A proline, set in a short loop between methionine-bearing strands, marked this site on the DinB-like domain-containing protein. Nearby lay helices presenting aromatic and polar side chains, and a loop rich in asparagine.

Target sequence: MKTTPTSSRMYGFIVLYEMHTDFLLRALDGIAEKDKQKRLDTNANHIAWITGSIVQGRYFLAKSFGINLPSITDELFANNKGIVDDADYPSLEALIRDWKSISPQLQDALTQATDEKLEEKLSMPGMEITLFEMIGFTTYREANCIGQIALWRRLLGYAGMNYM

Starting minibinder, 87 residues: SKARELAEEALENVGDFNAEEIKRIIILILRQLREEVDNDDDVDEEERDEIYVLVRRVFEAYFGDNPSEDDERFYKKYFLFYYFFGF

Predicted starting complex, target first:
């Protein structure tokens, strides 16, 4: 962590955020584009969906900080929709480009967030939560999704994820 | 949809259940809705959002407008999990 977060509540989440930024790239390393939508006769989400959902998640969270950037994830991943059968999902290369684009800006915003900012309310149908609660859940979801990609590497015959 | 039917039935019959039962019913509805969203069933965004509002109404019908911190934490945990996870 190069800059101490403004809120002490953010230390753990910034550490995980930095790890996830790097680990997604490692999870996708060497995976061929032809494999991005394979499900091996299961109902499990494929790599393109999993990747796009967490890329979209960072773009969505960034809007709470006034960072309003377009993403290749804007159409297929809007409003938390599940896999769309027969859709041609974005390439892994394009998803990685968007991940690399949003990740530094969002990290700066998370690092500068005050305790007052973290208490701002987010409304959705049937619930209201704080920005801090959303950050926490987003962090959990990223870890879960990267773990799913790491498993897909094994199932598709790739080398396991290199965490180092 | 089945998720809407479950939510509407729960709301109509909320007085028939205790707290533990209501919590289990809320989880059932949220899980069913996630499965419908994930499997490209006939639940569009508007229908989905309406069902999420119905789930909150079921919760409030039992626990009130000012639920305990523990009950609200239960609701947020399972709502966030099923709202954002597609498996």
């Amino acid at each position: 962590m190069k800059t101490t977060p403004t809120s002490s509540r953010m230390y753990g989440f910034i550490v995980l955020y930095e790890m996830h930024t790097d680990f997604l790239l490692r999870a996708l390393d060497g995976i061929a584009e032809k494999d991005k939508q394979k499900r091996l006769d299961t109902n499990a989400n494929h790599i393109a969906w999993i990747t796009g959902s967490i890329v979209q998640g960072r773009y969505f969270l960034a809007k709470s900080f006034g960072i309003n950037l377009p993403s290749i994830t804007d159409e297929l991943f809007a409003n938390n929709k599940g896999i769309v059968d027969d859709a041609d999902y974005p390439s892994l290369e394009a998803l990685i480009r968007d991940w690399k684009s949003i990740s530094p800006q969002l990290q700066d915003a998370l690092t500068q967030a005050t305790d007052e900012k973290l208490e701002e309310k987010l409304s959705m149908p049937g619930m209201e939560i704080t920005l801090f609660e959303m950050i926490g859940f987003t962090t959990y979801r990223e870890a879960n999704c990267i773990g799913q990609i790491a498993l897909w590497r094994r199932l598709l015959g790739y080398a396991g994820m290199n965490y180092m | 949809s089945k998720a809407r039917e479950l939510a509407e039935e729960a709301l109509e019959n909320v007085g028939d259940f205790n707290a533990e039962e209501i919590k289990r019913i809320i989880i059932l509805i949220l899980r069913q809705l996630r499965e419908e969203v994930d499997n490209d069933d006939d639940v569009d965004e508007e229908e989905r959002d309406e069902i999420y509002v119905l789930v909150r109404r079921v919760f409030e019908a039992y626990f009130g407008d000012n639920p305990s911190e523990d009950d609200e934490r239960f609701y947020k945990k399972y709502f966030l999990f099923y709202y954002f996870f597609g498996f």

All structures here were predicted, and every verdict on binding came from scoring those models, not from measurement.

At the start, the binder's third helix lay against the target's Pro125 and Asn79. Its fourth helix covered target Met124, Met127 and Phe137, and its tail reached target Tyr140 and Asn144. Each design made one swap in the incumbent, the best binder up to that point.

## Design 1: F85G

The F85G swap, in the binder's tail, was expected to enhance affinity. Phe85 had packed against target Tyr140 and Asn144, whereas glycine only grazed Trp49 and Asn80. Other binder residues gained, however: Phe87 met target Phe137, Phe79 met Pro125, and Tyr83 formed a backbone hydrogen bond with Asn80. Removing the ring and freeing the backbone may have let these neighbours settle more closely. This design became the incumbent.

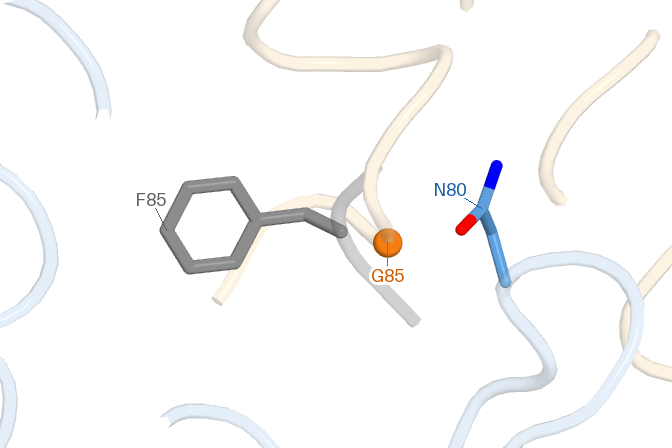
F85G near target Asn80, with the old binder laid onto the new pose, the old side chain gray, the new residue orange and the target's residues blue. Throughout, dashed lines are the polar contacts of just the one model drawn; the text counts only contacts that most of the models share.

## Design 2: F79Y

Adding a hydroxyl in the fourth helix with F79Y was also predicted to enhance affinity. Phe79 had rested on the target's Met124, Pro125, Gly126 and Met127. Tyrosine gave up Gly126 but kept the rest and hydrogen-bonded to the backbone of Pro125, plausibly anchoring a ring that already fitted. In the tail, Gly86 gained a backbone hydrogen bond to target Arg141, while Phe87 left target Cys145. The new incumbent carried both F85G and F79Y.

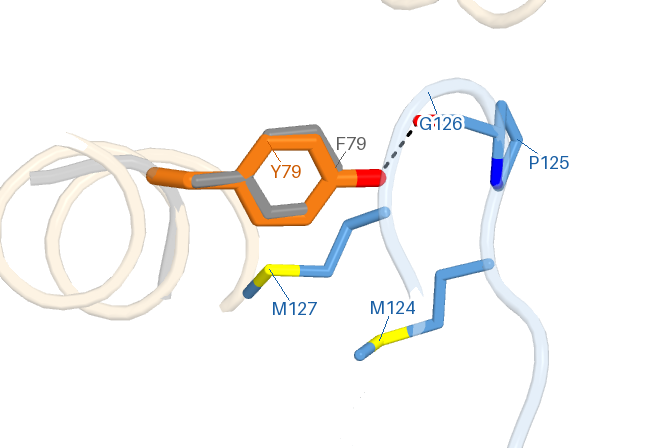
F79Y beside target Met124, Pro125, Gly126 and Met127.

## Design 3: G85Y

G85Y returned a ring to the tail and was expected to reduce affinity. Where glycine had hardly touched the target, tyrosine packed on Arg141. But binder Phe84 lost its backbone hydrogen bond to that arginine, and Phe87 came away from target Phe137. Both aromatics tried at this position fared worse than glycine, suggesting that a ring here cost its neighbours more than it contributed. Gly85 stayed.

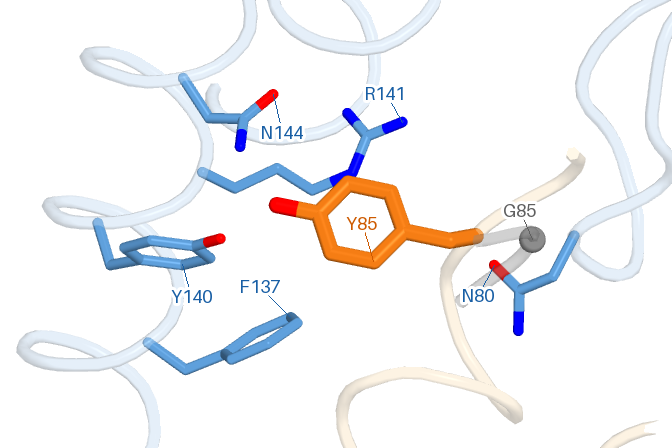
G85Y among target Asn80, Phe137, Tyr140, Arg141 and Asn144.

## Design 4: Y79H

With Y79H in the fourth helix, the models pointed to reduced affinity. Histidine kept the hydrogen bond to the target's Pro125 backbone and packed on Gly126 and Met127, but lost tyrosine's packing on Met124 and Pro125. Binder Gly86 also lost its bond to target Arg141. The smaller, more polar ring probably covered this hydrophobic patch less well, so tyrosine's advantage seemed to combine packing with hydrogen bonding. Tyr79 was retained.

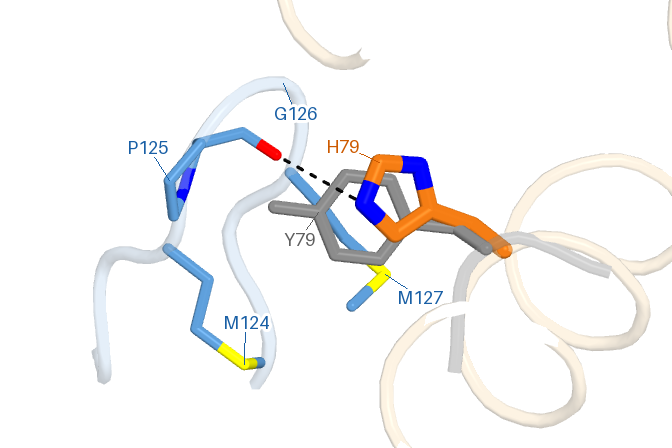
Y79H beside target Met124, Pro125, Gly126 and Met127.

## Design 5: D49N

D49N, in the third helix, left predicted affinity about the same. Asparagine packed on target Pro125 just as aspartate had. The two are similar in shape, and proline offers no charged partner, which may explain why losing the charge mattered little. The incumbent stood.

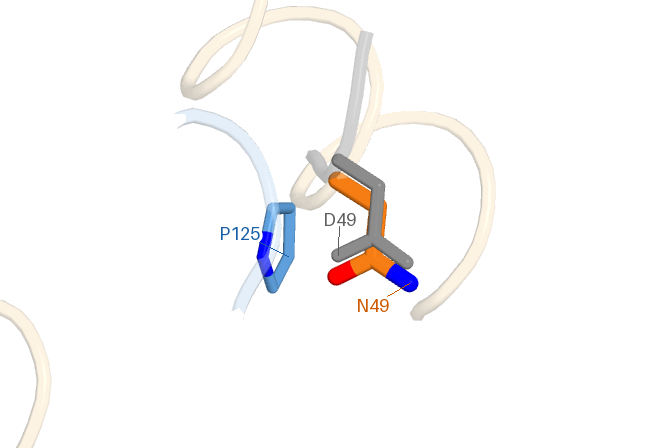
D49N next to target Pro125.

## Design 6: Y52F

No real change in affinity was expected from Y52F, also in the third helix. Either ring packed on target Pro125, and binder Glu45 picked up a hydrogen bond to target Asn79. Unlike the hydroxyl of binder Tyr79, that of Tyr52 had no bond to the target to lose. The swap was not kept.

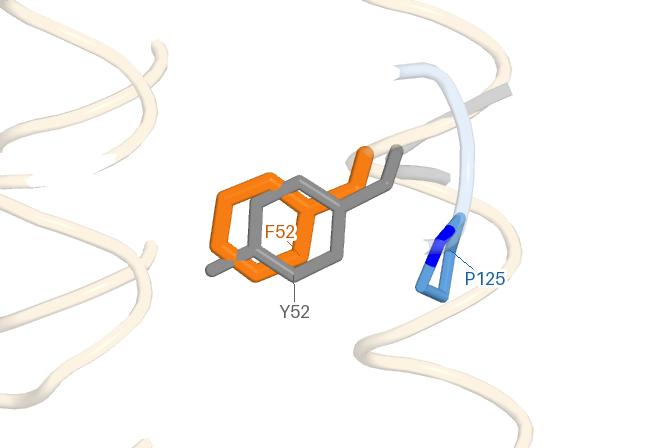
Y52F next to target Pro125.

## Design 7: L28R

Placing a charge in the second helix with L28R was neutral for predicted affinity. Neither leucine nor arginine made steady contact with the target. The bond from binder Gly86 to target Arg141 disappeared without evident cost, hinting that it was dispensable. Leu28 remained.

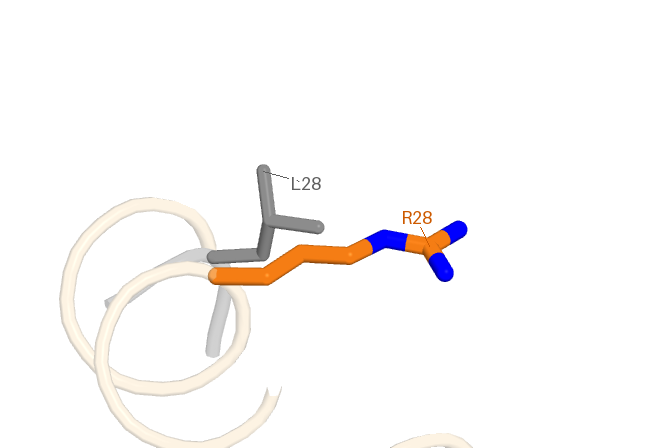
L28R, with no target residue close enough to be drawn.

## Design 8: V58I

The V58I design was expected to bind about as well as the incumbent. This third-helix position had no lasting contact with the target before or after, so the extra methylene group presumably had nothing there to engage. It was not carried forward.

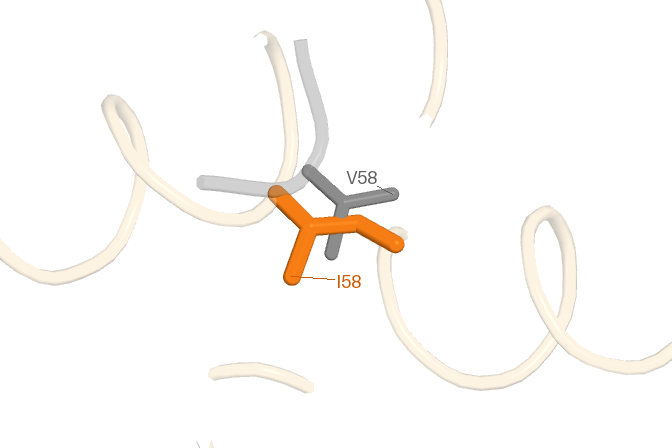
V58I, with no target residue near enough to show.

## Design 9: R56G

R56G removed a whole side chain from the third helix, yet computed affinity hardly moved. Arginine had packed on target Gly126, which glycine only brushed. Binder Leu80 gained contact with target Met124, while Lys76 left target Met127 and Gly86 lost its bond to Arg141. Either these shifts balanced or the arginine had contributed little. The incumbent was unchanged.

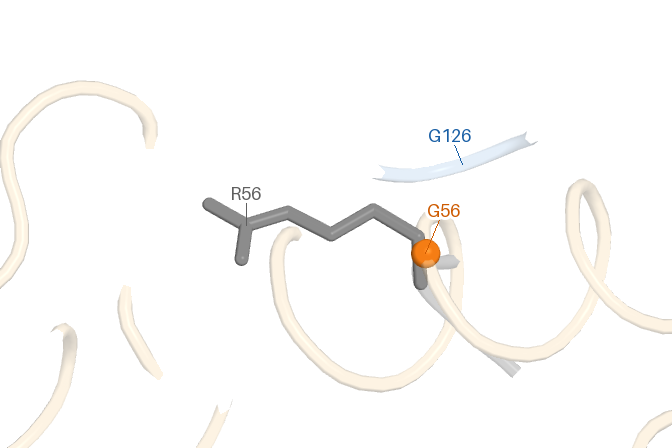
R56G near target Gly126.

## Design 10: Y78T

Affinity was predicted to hold steady with Y78T. Although it sat in the fourth helix beside binder Tyr79, neither the ring nor the smaller threonine touched the target consistently. Belonging to the main binding helix apparently did not make a position important. Tyr78 stayed.

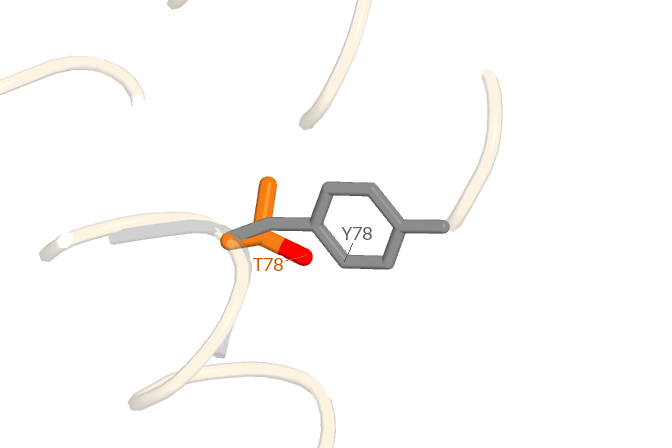
Y78T, with no target residue within drawing range.

## Design 11: G86E

In the tail, G86E was expected neither to enhance nor to reduce affinity. The position's backbone hydrogen bond moved from target Arg141 to Asn45, and binder Phe87 gained packing on target Trp49 and Cys145. The tail seemed to have alternative arrangements of similar merit, and the new acid formed no salt bridge with Arg141. Glycine was kept.

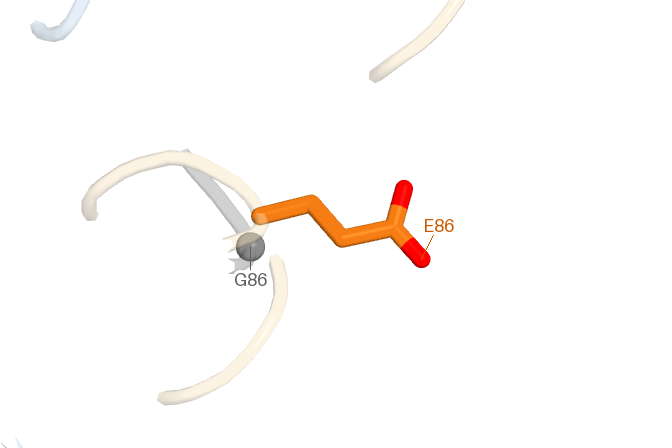
G86E, with no target residue close enough to appear.

## Design 12: R48E

Reversing a third-helix charge with R48E made little difference to expected affinity. Arginine had hydrogen-bonded to the backbone of target Asn79, whereas glutamate found no steady partner. That bond may have been worth little because water can readily replace such interactions. The swap was set aside.

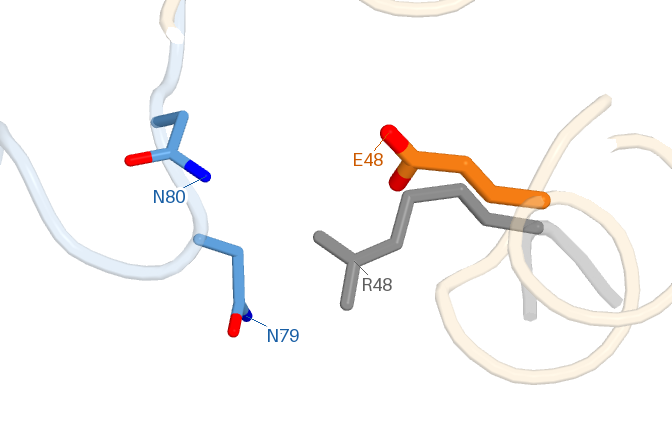
R48E near target Asn79 and Asn80.

## Design 13: R56K

R56K gave much the same predicted affinity as the incumbent. Lysine packed on target Gly126 as arginine had, though binder Leu80 lost contact with target Met127. Together with the glycine result, this suggested that the interface asked little of this third-helix side chain. Arg56 remained.

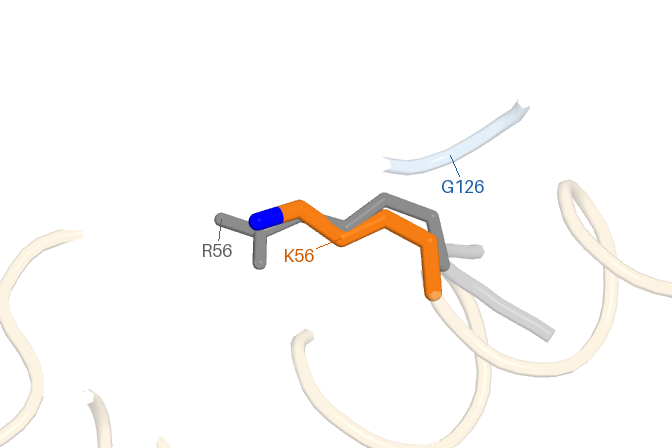
R56K near target Gly126.

## Design 14: V53F

Enlarging a third-helix residue with V53F left modelled affinity essentially level. Valine had packed on target Pro125, and phenylalanine reached Gly126 as well, while binder Gly86 lost its bond to target Arg141. There was apparently room for a ring but no net reward for it. Val53 stayed.

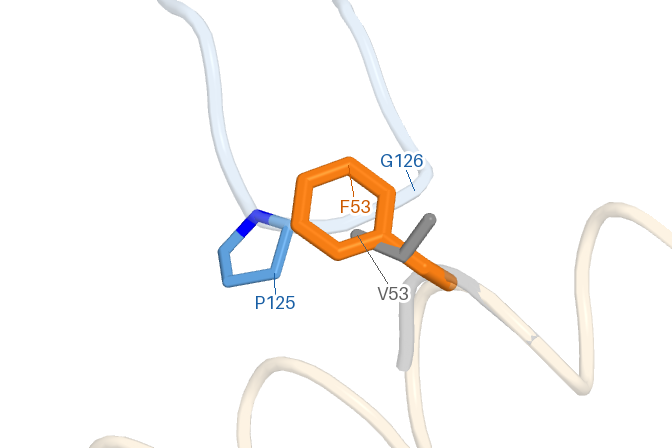
V53F beside target Pro125 and Gly126.

## Design 15: E45R

E45R, a charge reversal in the third helix, was not expected to shift affinity appreciably. Both side chains packed on target Asn79, an uncharged residue with little reason to prefer either sign. The bond from binder Gly86 to target Arg141 again lapsed. The incumbent held.

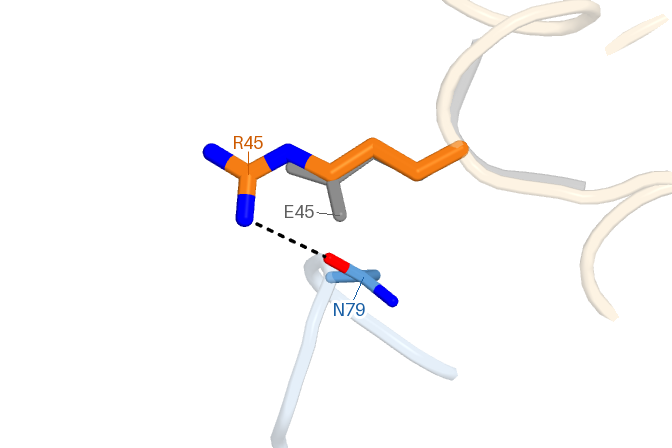
E45R next to target Asn79.

## The best design

Design 2, carrying F85G and F79Y, was best overall. It was expected to enhance affinity greatly over the starting binder, and its interface was predicted with confidence.

Final sequence: SKARELAEEALENVGDFNAEEIKRIIILILRQLREEVDNDDDVDEEERDEIYVLVRRVFEAYFGDNPSEDDERFYKKYYLFYYFGGF

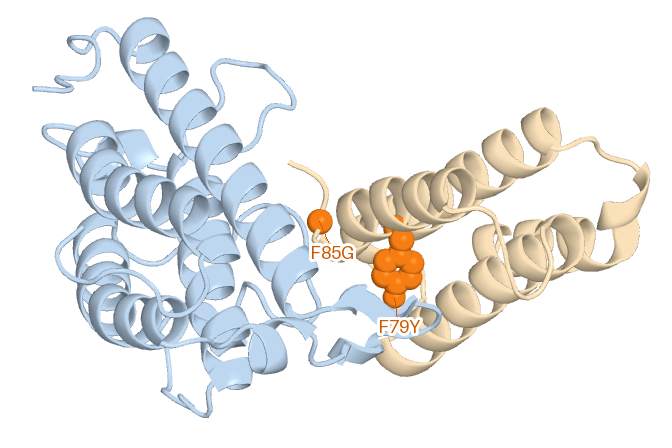
The whole final complex, with the target pale blue, the binder pale orange and the side chains that differ from the start as orange spheres.

## What the predictions favored

The modelled interface centred on the binder's fourth helix and tail. At position 79 the predictions favored tyrosine, which both covered target Met124, Pro125 and Met127 and hydrogen-bonded to the Pro125 backbone. At position 85 they favored glycine, probably because it let its neighbours fit.

Binder Tyr75, Leu80, Tyr83 and Phe84 laid hydrophobic surface over the target's methionines, with Phe84 also reaching Phe60 and Phe137. Binder Phe87 packed on target Phe137, Tyr140, Arg141 and Asn144. Polar links ran from binder Lys76 to target Glu133, and from binder Arg34 and Asp38 to the target backbone at Asn80 and Gly82. None of these positions was swapped, so the case for their side chains rested on contacts alone.

The third helix tolerated every swap tried, as did positions 28, 78 and 86, but none brought a clear predicted gain. The choices to avoid, according to the models, were an aromatic ring at binder position 85 and a residue at 79 that gave up either tyrosine's packing or its hydrogen bond.